The starting design is a 75-residue minibinder whose two helices, joined by a loop, lie across a mostly helical face of the ribonuclease VapC from an Acidimicrobiia bacterium. Every structure here is computed, and every binding effect is judged from those models rather than measured.

Target sequence: MILADTSAWMEYDRGTDSPAHRKLVELIAEGGQNVAVTEPVLMEVLGGANDDQNHQRLYNLLTSLSWLAMNPAADFEGAARINRVCRTSGVAAPGYIVCMIANIAMRTESEILTADQDFHRVAELFPLKFAAMP

Starting binder: MSPETRALMAERRRLIRALRRSIRRGYRIAREQAASGVPETPDYKRQDPENYDETLALWEAFVAVVERLRELARQ

Folding the sequences together gives this model.
Amino acid sequence: MILADTSAWMEYDRGTDSPAHRKLVELIAEGGQNVAVTEPVLMEVLGGANDDQNHQRLYNLLTSLSWLAMNPAADFEGAARINRVCRTSGVAAPGYIVCMIANIAMRTESEILTADQDFHRVAELFPLKFAAMP
Amino acid sequence: MSPETRALMAERRRLIRALRRSIRRGYRIAREQAASGVPETPDYKRQDPENYDETLALWEAFVAVVERLRELARQ
Repeated sequence: MILADTSAWMEYDRGTDSPAHRKLVELIAEGGQNVAVTEPVLMEVLGGANDDQNHQRLYNLLTSLSWLAMNPAADFEGAARINRVCRTSGVAAPGYIVCMIANIAMRTESEILTADQDFHRVAELFPLKFAAMP
Repeated sequence: MSPETRALMAERRRLIRALRRSIRRGYRIAREQAASGVPETPDYKRQDPENYDETLALWEAFVAVVERLRELARQ
């Protein structure tokens, strides 16, 4: 399963023709069964929508895909742990949302699809895997 | 649209705003502590337990609202 983060969805929404944008186009064209959404991604994407029409369009797309349910207690605790380990190891610590998405991906054995370098900082210390991009 | 679905969508919007505010507050506190030059490697939970508990409760509510909305969409 591929978990696309908020940055990948922003590339898709903006039509940037980046590797993340092109990969999402491919996954959606294949039926969207191999790309998943999780509650932290949904929260950030919906919270960042500029108007009600764009909000509804993104919501309709995201809810049509596969779902990796957040476990609030486990994933918030896991995010805090990843952030702390990064800080104590001299790696610039990613934000808690990035750490939470990374925790979800690792516990679900999913690959991250992202345009955000912060996930690569997590991967320096944790077994986080990345989706192949064209 | 059912009254339940409309109420849940309104609650989701409220929870998104509350989550963004609660997370931003947690970030501000952590950045202020790092900038003070007094090193501590705090567990986020110990750093601001009230903000941690508030944010966790907001995530629990958001997950529940999203789950209910997804269930209703399948009926």

The binder's first helix runs past the target's M43, L46 and G47, while its second, beginning around position 42, covers W67, M70, P72 and F76. Each mutant is compared with the current lead, initially this design. Swapped residues always belong to the binder, and the partners they touch to the target.

On the second helix, D43 sits near the like-charged E77, K45 grazes it, E60 rests on P72 and R70 on W67. How do D43H, K45M, E60I and R70W alter recognition of the target? Predicted recognition worsens sharply. No reliable pose emerges, so contacts cannot explain the loss.

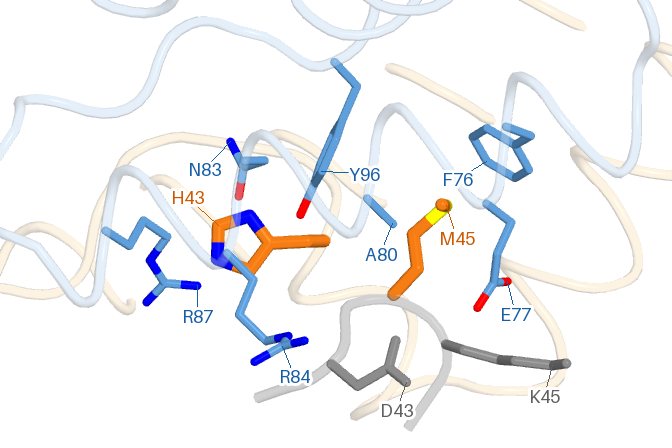
D43H and K45M overlaid on the lead's pose near the target's E77, with old side chains gray, new ones orange and target residues blue. Dashes in these pictures mark polar contacts in a single prediction; the text counts only contacts that most of the models share.

The binder's R20 hydrogen-bonds to the G47 backbone, Y44 touches A80 and Y96, and W59 nestles among P40, M43, M70, I97 and M100. Does a mutant with R20W, Y44F and W59F gain or lose affinity? It loses much of its predicted affinity and cannot be placed with confidence. Any of the swaps could be responsible.

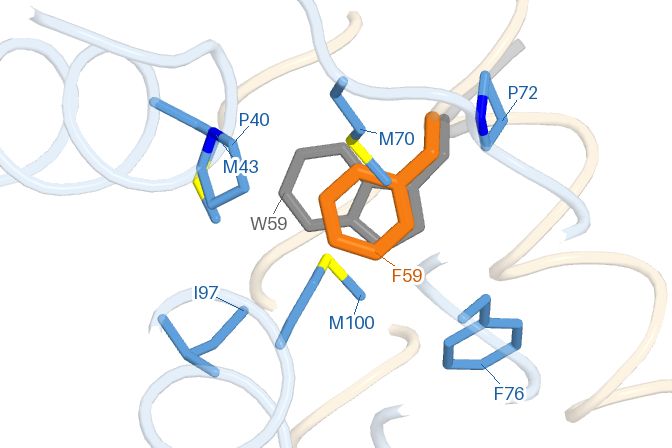
W59F overlaid on the lead's pose among the target's M43, M70 and I97.

Along the second helix from W59, V63 meets E39, M70 and P72, and R70 meets W67. Suppose W59T, V63Q and R70G are introduced: what happens to binding? It is predicted to weaken greatly, with no dependable pose. Stripping so much nonpolar surface from one helix face is a plausible cause.

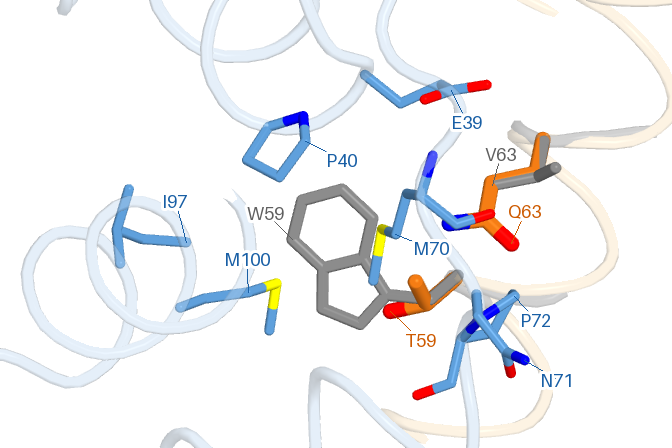
W59T and V63Q overlaid on the lead's pose by the target's M70 and P72.

The binder's I16, W59 and F62 surround M43, and T55 touches F76. How does binding shift, if at all, with I16T, T55V, W59F and F62W? Modelled binding shifts far downward, and the placement is uncertain. W59F has now appeared in two heavy losses, though never alone.

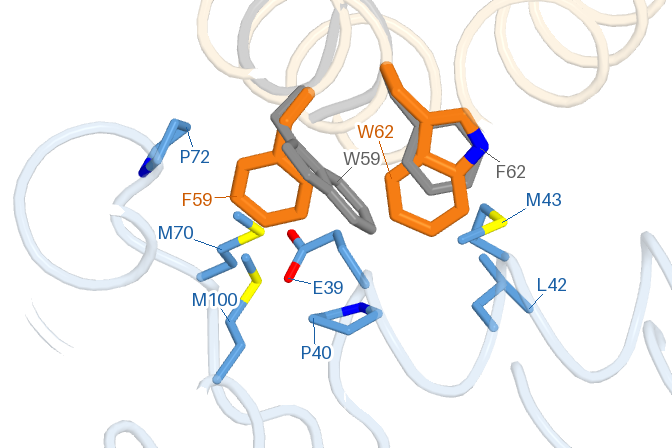
W59F and F62W overlaid on the lead's pose around the target's M43.

The binder's Y27 brushes G95, Y52 lies against F76 and hydrogen-bonds to E77, and R70 covers W67. What do Y27W, Y52T and R70Y do to recognition? It worsens severely in the prediction, leaving no trustworthy pose. Losing the ring beside the target's F76 may contribute.

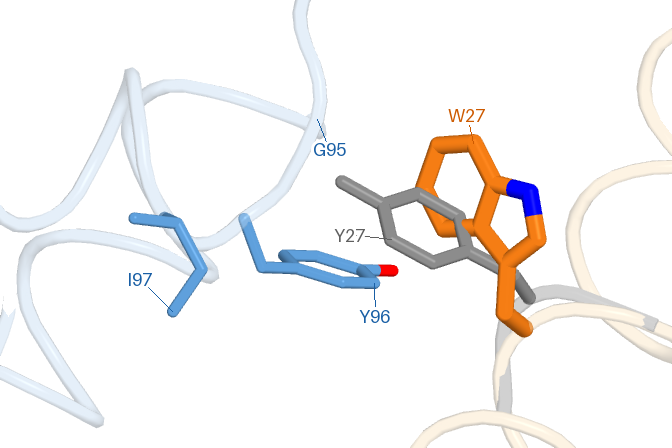
Y27W overlaid on the lead's pose near the target's G95 and Y96.

The binder's loop residue E40 has no steady partner, Y52 meets F76 and E77, and V66 fits against L42 and W67. Is affinity gained or lost with E40A, Y52Q and V66F? Predicted affinity falls steeply, and no convincing complex forms. The ring at 52 is gone again, and phenylalanine may crowd a site suited to valine.

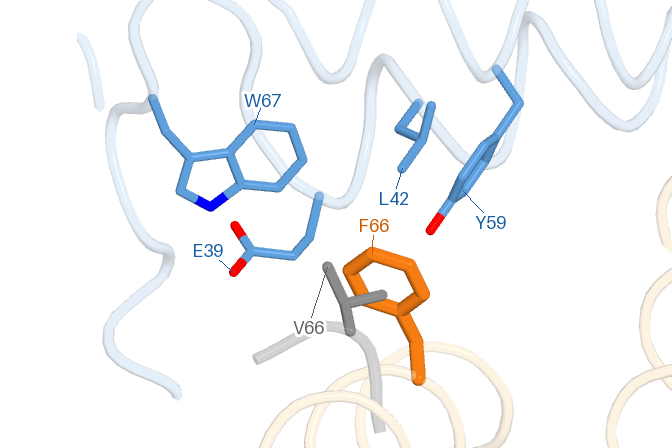
V66F beside the target's L42 and W67.

On the first helix, R12 leans on L46 and Y59, while M9 and A30 lack steady contacts, as does N51 on the second. What happens if M9Q, R12L, A30E and N51W go in? Binding is predicted to improve, and this mutant becomes the current lead. Q9 and L12 both meet the target's Y59, as does the binder's L69. E30 hydrogen-bonds to the Y96 backbone and W51 settles on F76, although W59 loses touch with M100. The gain probably comes from putting idle positions to work around the target's aromatic residues, but no swap can be credited alone.

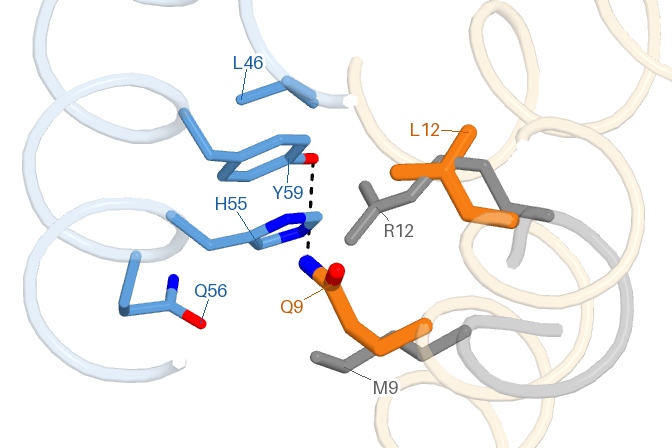
R12L and M9Q near the target's L46 and Y59.

In this lead, Q33 hydrogen-bonds to R87, L56 covers P72, A73 and F76, and W59 hydrogen-bonds to Y96 from its nonpolar pocket. Which way does binding move with Q33L, L56V and W59Y? Computed binding hardly moves, so the lead stays. L33 rests on R87, and V56 keeps leucine's partners. The new tyrosine touches M70, P72 and M100, giving up tryptophan's other partners. Fresh hydrogen bonds, from the binder's Q9 to Q56 and Y44 to N83, may compensate.

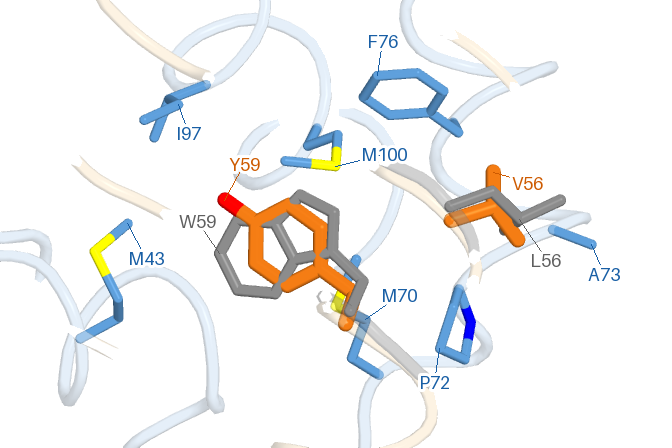
W59Y and L56V by the target's M70, P72 and F76.

The binder's loop residue T41 hydrogen-bonds to R87, Y52 and L56 flank F76, and W59 fills its pocket. How does recognition respond to T41N, Y52I, L56M and W59R? Predicted recognition is far poorer, with no credible pose. Burying arginine's charge among methionines is probably costly, and position 52 again lacks a ring.

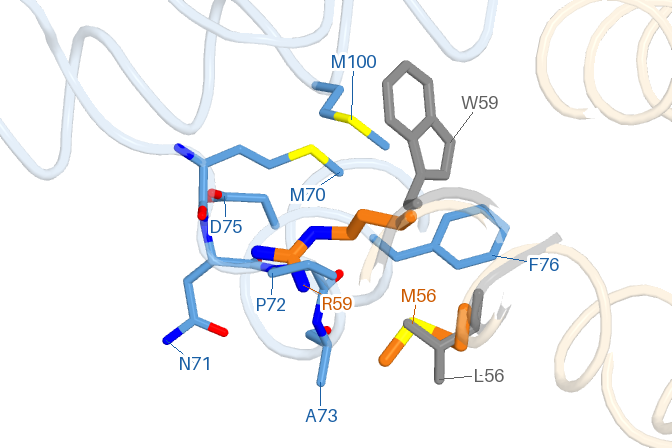
W59R and L56M overlaid on the lead's pose near the target's M70, F76 and M100.

The binder's Q9 and L69 both touch Y59, and Q33 bonds to R87. Do Q9V, Q33Y and L69Y raise or lower affinity? They lower predicted affinity. Y69 keeps Y59 and adds a hydrogen bond to Q56, but V9 only skims Q56 and Y33 has no steady partner. Losing both glutamines' contacts seems to outweigh the additions.

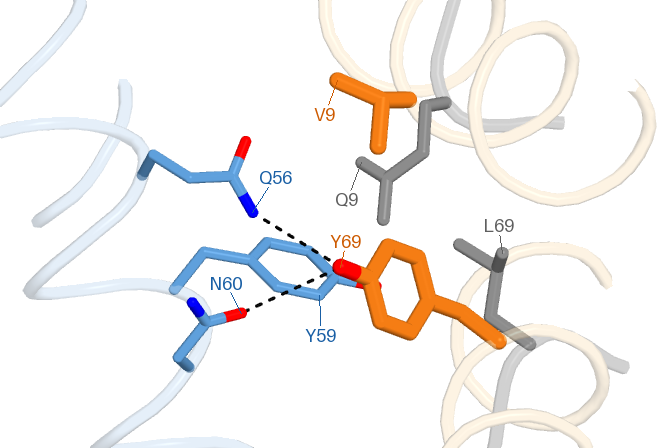
L69Y and Q9V near the target's Q56 and Y59.

Suppose Q9M, Q33R and R70L replace residues that touch Y59, R87 and W67, respectively. What becomes of binding? The prediction shows little change, and the lead is kept. M9 holds Y59, and L70 meets both T63 and W67, suggesting that this contact needs no charge. R33 loses the target's R87, perhaps because both are positive.

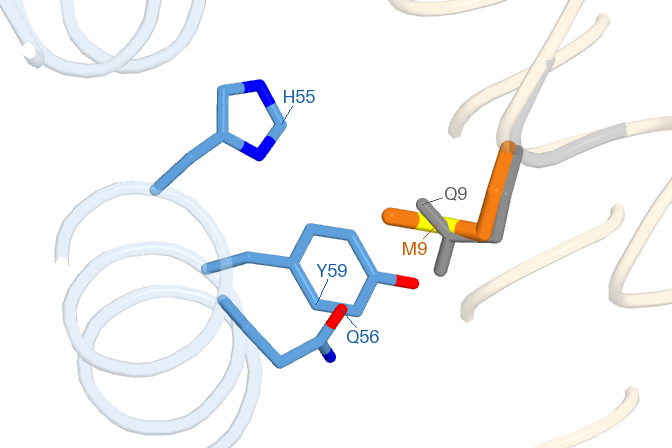
Q9M beside the target's Y59.

The binder's Y27 rests on G95, D48 has no steady contact, and Y52 touches F76 while bonding to E77. Does binding shift with Y27N, D48F and Y52F? It shifts upward in the model, making this mutant the current lead. N27 keeps G95 and adds a hydrogen bond to the Y96 backbone, a job that suits a short amide. F52 lies against F76 and E77 without the hydroxyl, while F48 only grazes A80 and Y96. Elsewhere, E30 gains contact with N83 and a hydrogen bond to Y96, W59 loses its own bond to Y96, and Q9 trades Y59 for a bond to H55. A better polar fit around Y96 may explain the gain, and the ring at 52 appears to matter more than its hydroxyl.

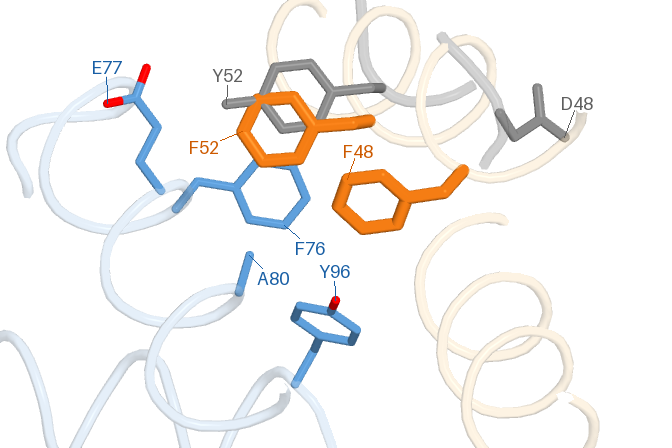
Y52F and D48F near the target's F76, E77 and A80.

The binder's L12 touches Y59, V63 meets E39, M70 and P72, and R70 lies along W67. How do L12W, V63L and R70K affect recognition? Predicted recognition worsens. W12 reaches further, to L42 and L46, and L63 keeps its partners, but K70 scarcely meets W67. The binder's Q9 loses its bond to H55, and R13 loses a salt bridge with D52, so the bulky tryptophan may be disturbing its polar neighbours.

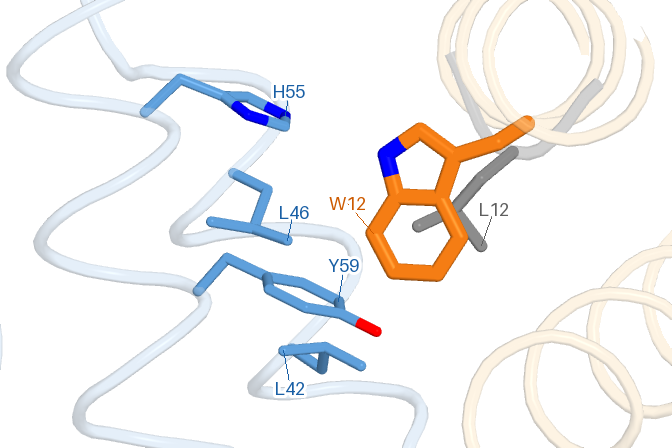
L12W among the target's L42, L46 and Y59.

The binder's Q9 bonds to H55, L12 meets Y59, I23 touches Y96 and I97, and L56 spans P72, A73 and F76. Does affinity rise or fall with Q9S, L12W, I23W and L56Q? Computed affinity falls a long way. Both tryptophans find contacts, but S9 has no steady partner, the new glutamine retains only F76, and N27 loses G95 and the Y96 backbone. Crowding along the first helix and a polar group on a nonpolar patch are both plausible causes.

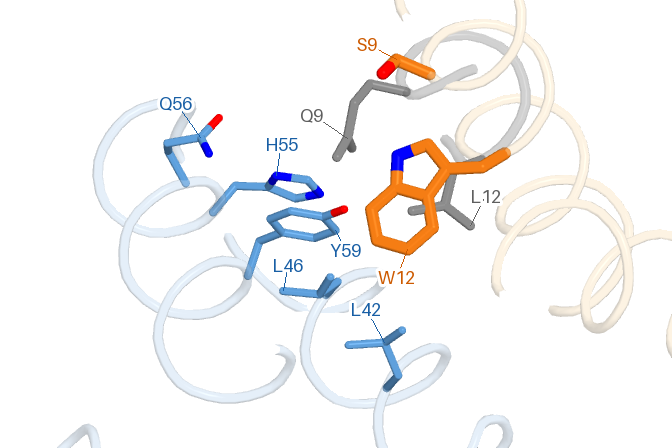
L12W and Q9S near the target's L46, H55 and Y59.

The binder's N27 and E30 both hydrogen-bond to Y96, F48 grazes it, and W51 touches it and F76. What follows if N27D, E30D, F48H and W51T are introduced? Binding is expected to weaken. D27 keeps the backbone bond and D30 forms a salt bridge with R87, but H48 and T51 make no steady contact. The new charge pair apparently cannot replace the lost cover over Y96 and F76.

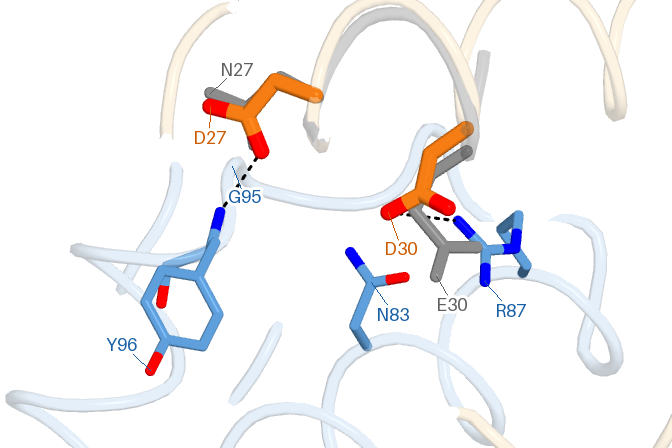
E30D and N27D by the target's R87 and Y96.

The binder's Q9 bonds to H55 and N27 to the Y96 backbone, while P42 has no regular partner. How does binding shift, if at all, with Q9M, N27D and P42D? Predicted binding stays about level, and the lead stands. M9 moves onto Y59, the binder's R13 takes up a bond to H55, and D42 remains free. D27 preserves asparagine's contacts, which suggests that the previous loss came from the other swaps.

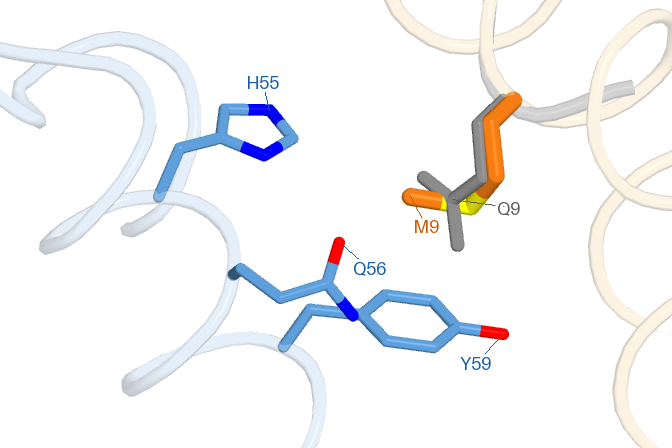
Q9M near the target's H55 and Y59.

While N27 and E30 hold Y96, the binder's Q33 touches R87 and its loop backbone at P39 bonds to that arginine. How do N27E, E30A, Q33R and P39D change recognition? It worsens in the model. E27 retains the backbone bond, but A30 hardly reaches Y96, and R33 and D39 both lose R87. Alanine cannot supply glutamate's side-chain hydrogen bond, which may account for part of the decline.

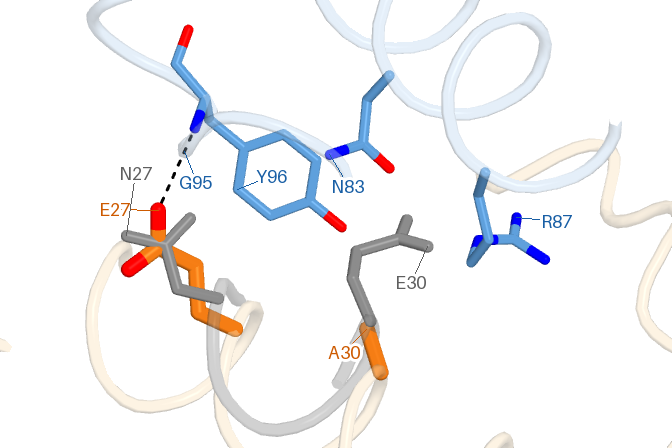
N27E and E30A near the target's N83 and Y96.

The binder's I16 touches M43 and L46, R20 bonds to G47, P39 bonds to R87, and W59 occupies its pocket. Do I16F, R20P, P39A and W59G add affinity or cost it? They cost a great deal of predicted affinity, and the pose becomes unreliable. Proline probably disrupts the first helix, while glycine would leave the pocket empty.

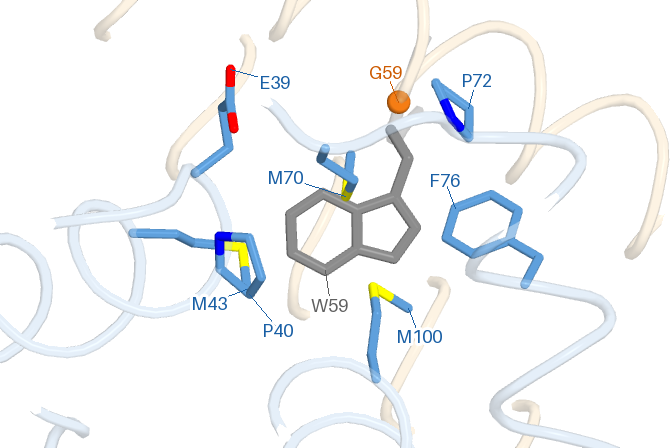
W59G amid the target's M43, M70 and M100.

The binder's Q9 bonds to H55, E60 and V63 touch P72, and F62 lies on E39 and M43. Suppose Q9H, E60L, F62Y and V63F are made: what happens to binding? Little change is predicted, so the lead remains. H9 keeps the H55 bond and adds Q56 and Y59, Y62 hydrogen-bonds to the backbone of E39 and M43, and L60 and F63 keep their partners. The binder's E67 now sits near the like-charged E39, possibly offsetting these additions.

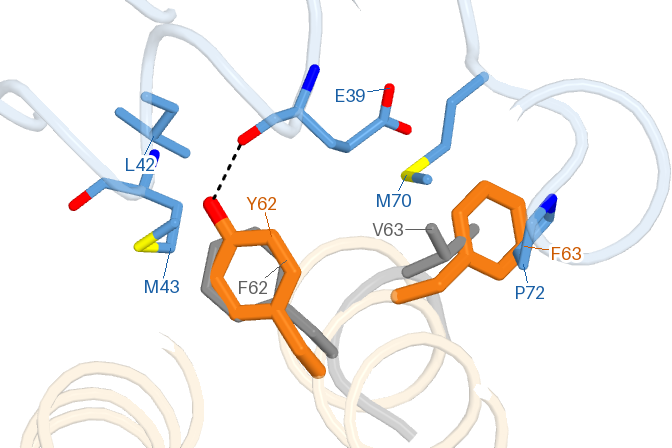
F62Y and V63F by the target's E39, M43 and P72.

The best design overall carries M9Q, R12L, A30E and N51W together with Y27N, D48F and Y52F. It is predicted to bind far better than the start, with a confidently modelled interface.

Final binder: MSPETRALQAELRRLIRALRRSIRRGNRIEREQAASGVPETPDYKRQFPEWFDETLALWEAFVAVVERLRELARQ

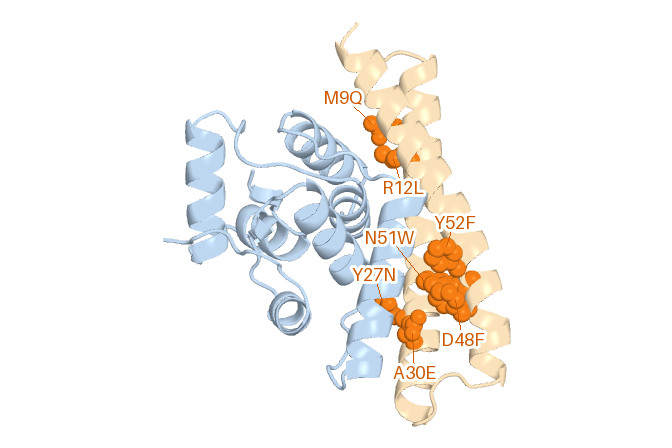
The whole final complex, with the target pale blue, the binder pale orange and side chains that differ from the start as orange spheres.

The predictions favor a nonpolar core, with binder positions 16, 19, 56, 59, 62, 63 and 66 covering the target's surface around M43, W67, M70 and P72. Position 59 suits tryptophan, and tyrosine is tolerated in one combination. Aromatic rings at 51 and 52 suit the target's F76. Around this core, the models favor leucine at 12, asparagine or aspartate at 27 and glutamate at 30 to bond with Y96, and arginines at 13 and 20 to reach D52 and G47.

They disfavor mutants with small or charged residues at 59, no ring at 52, or tryptophan or proline along the first helix's contact face. Because the swaps come in groups, these preferences are inferences, but they suggest that a new contact helps most when it leaves the neighbouring ones largely intact.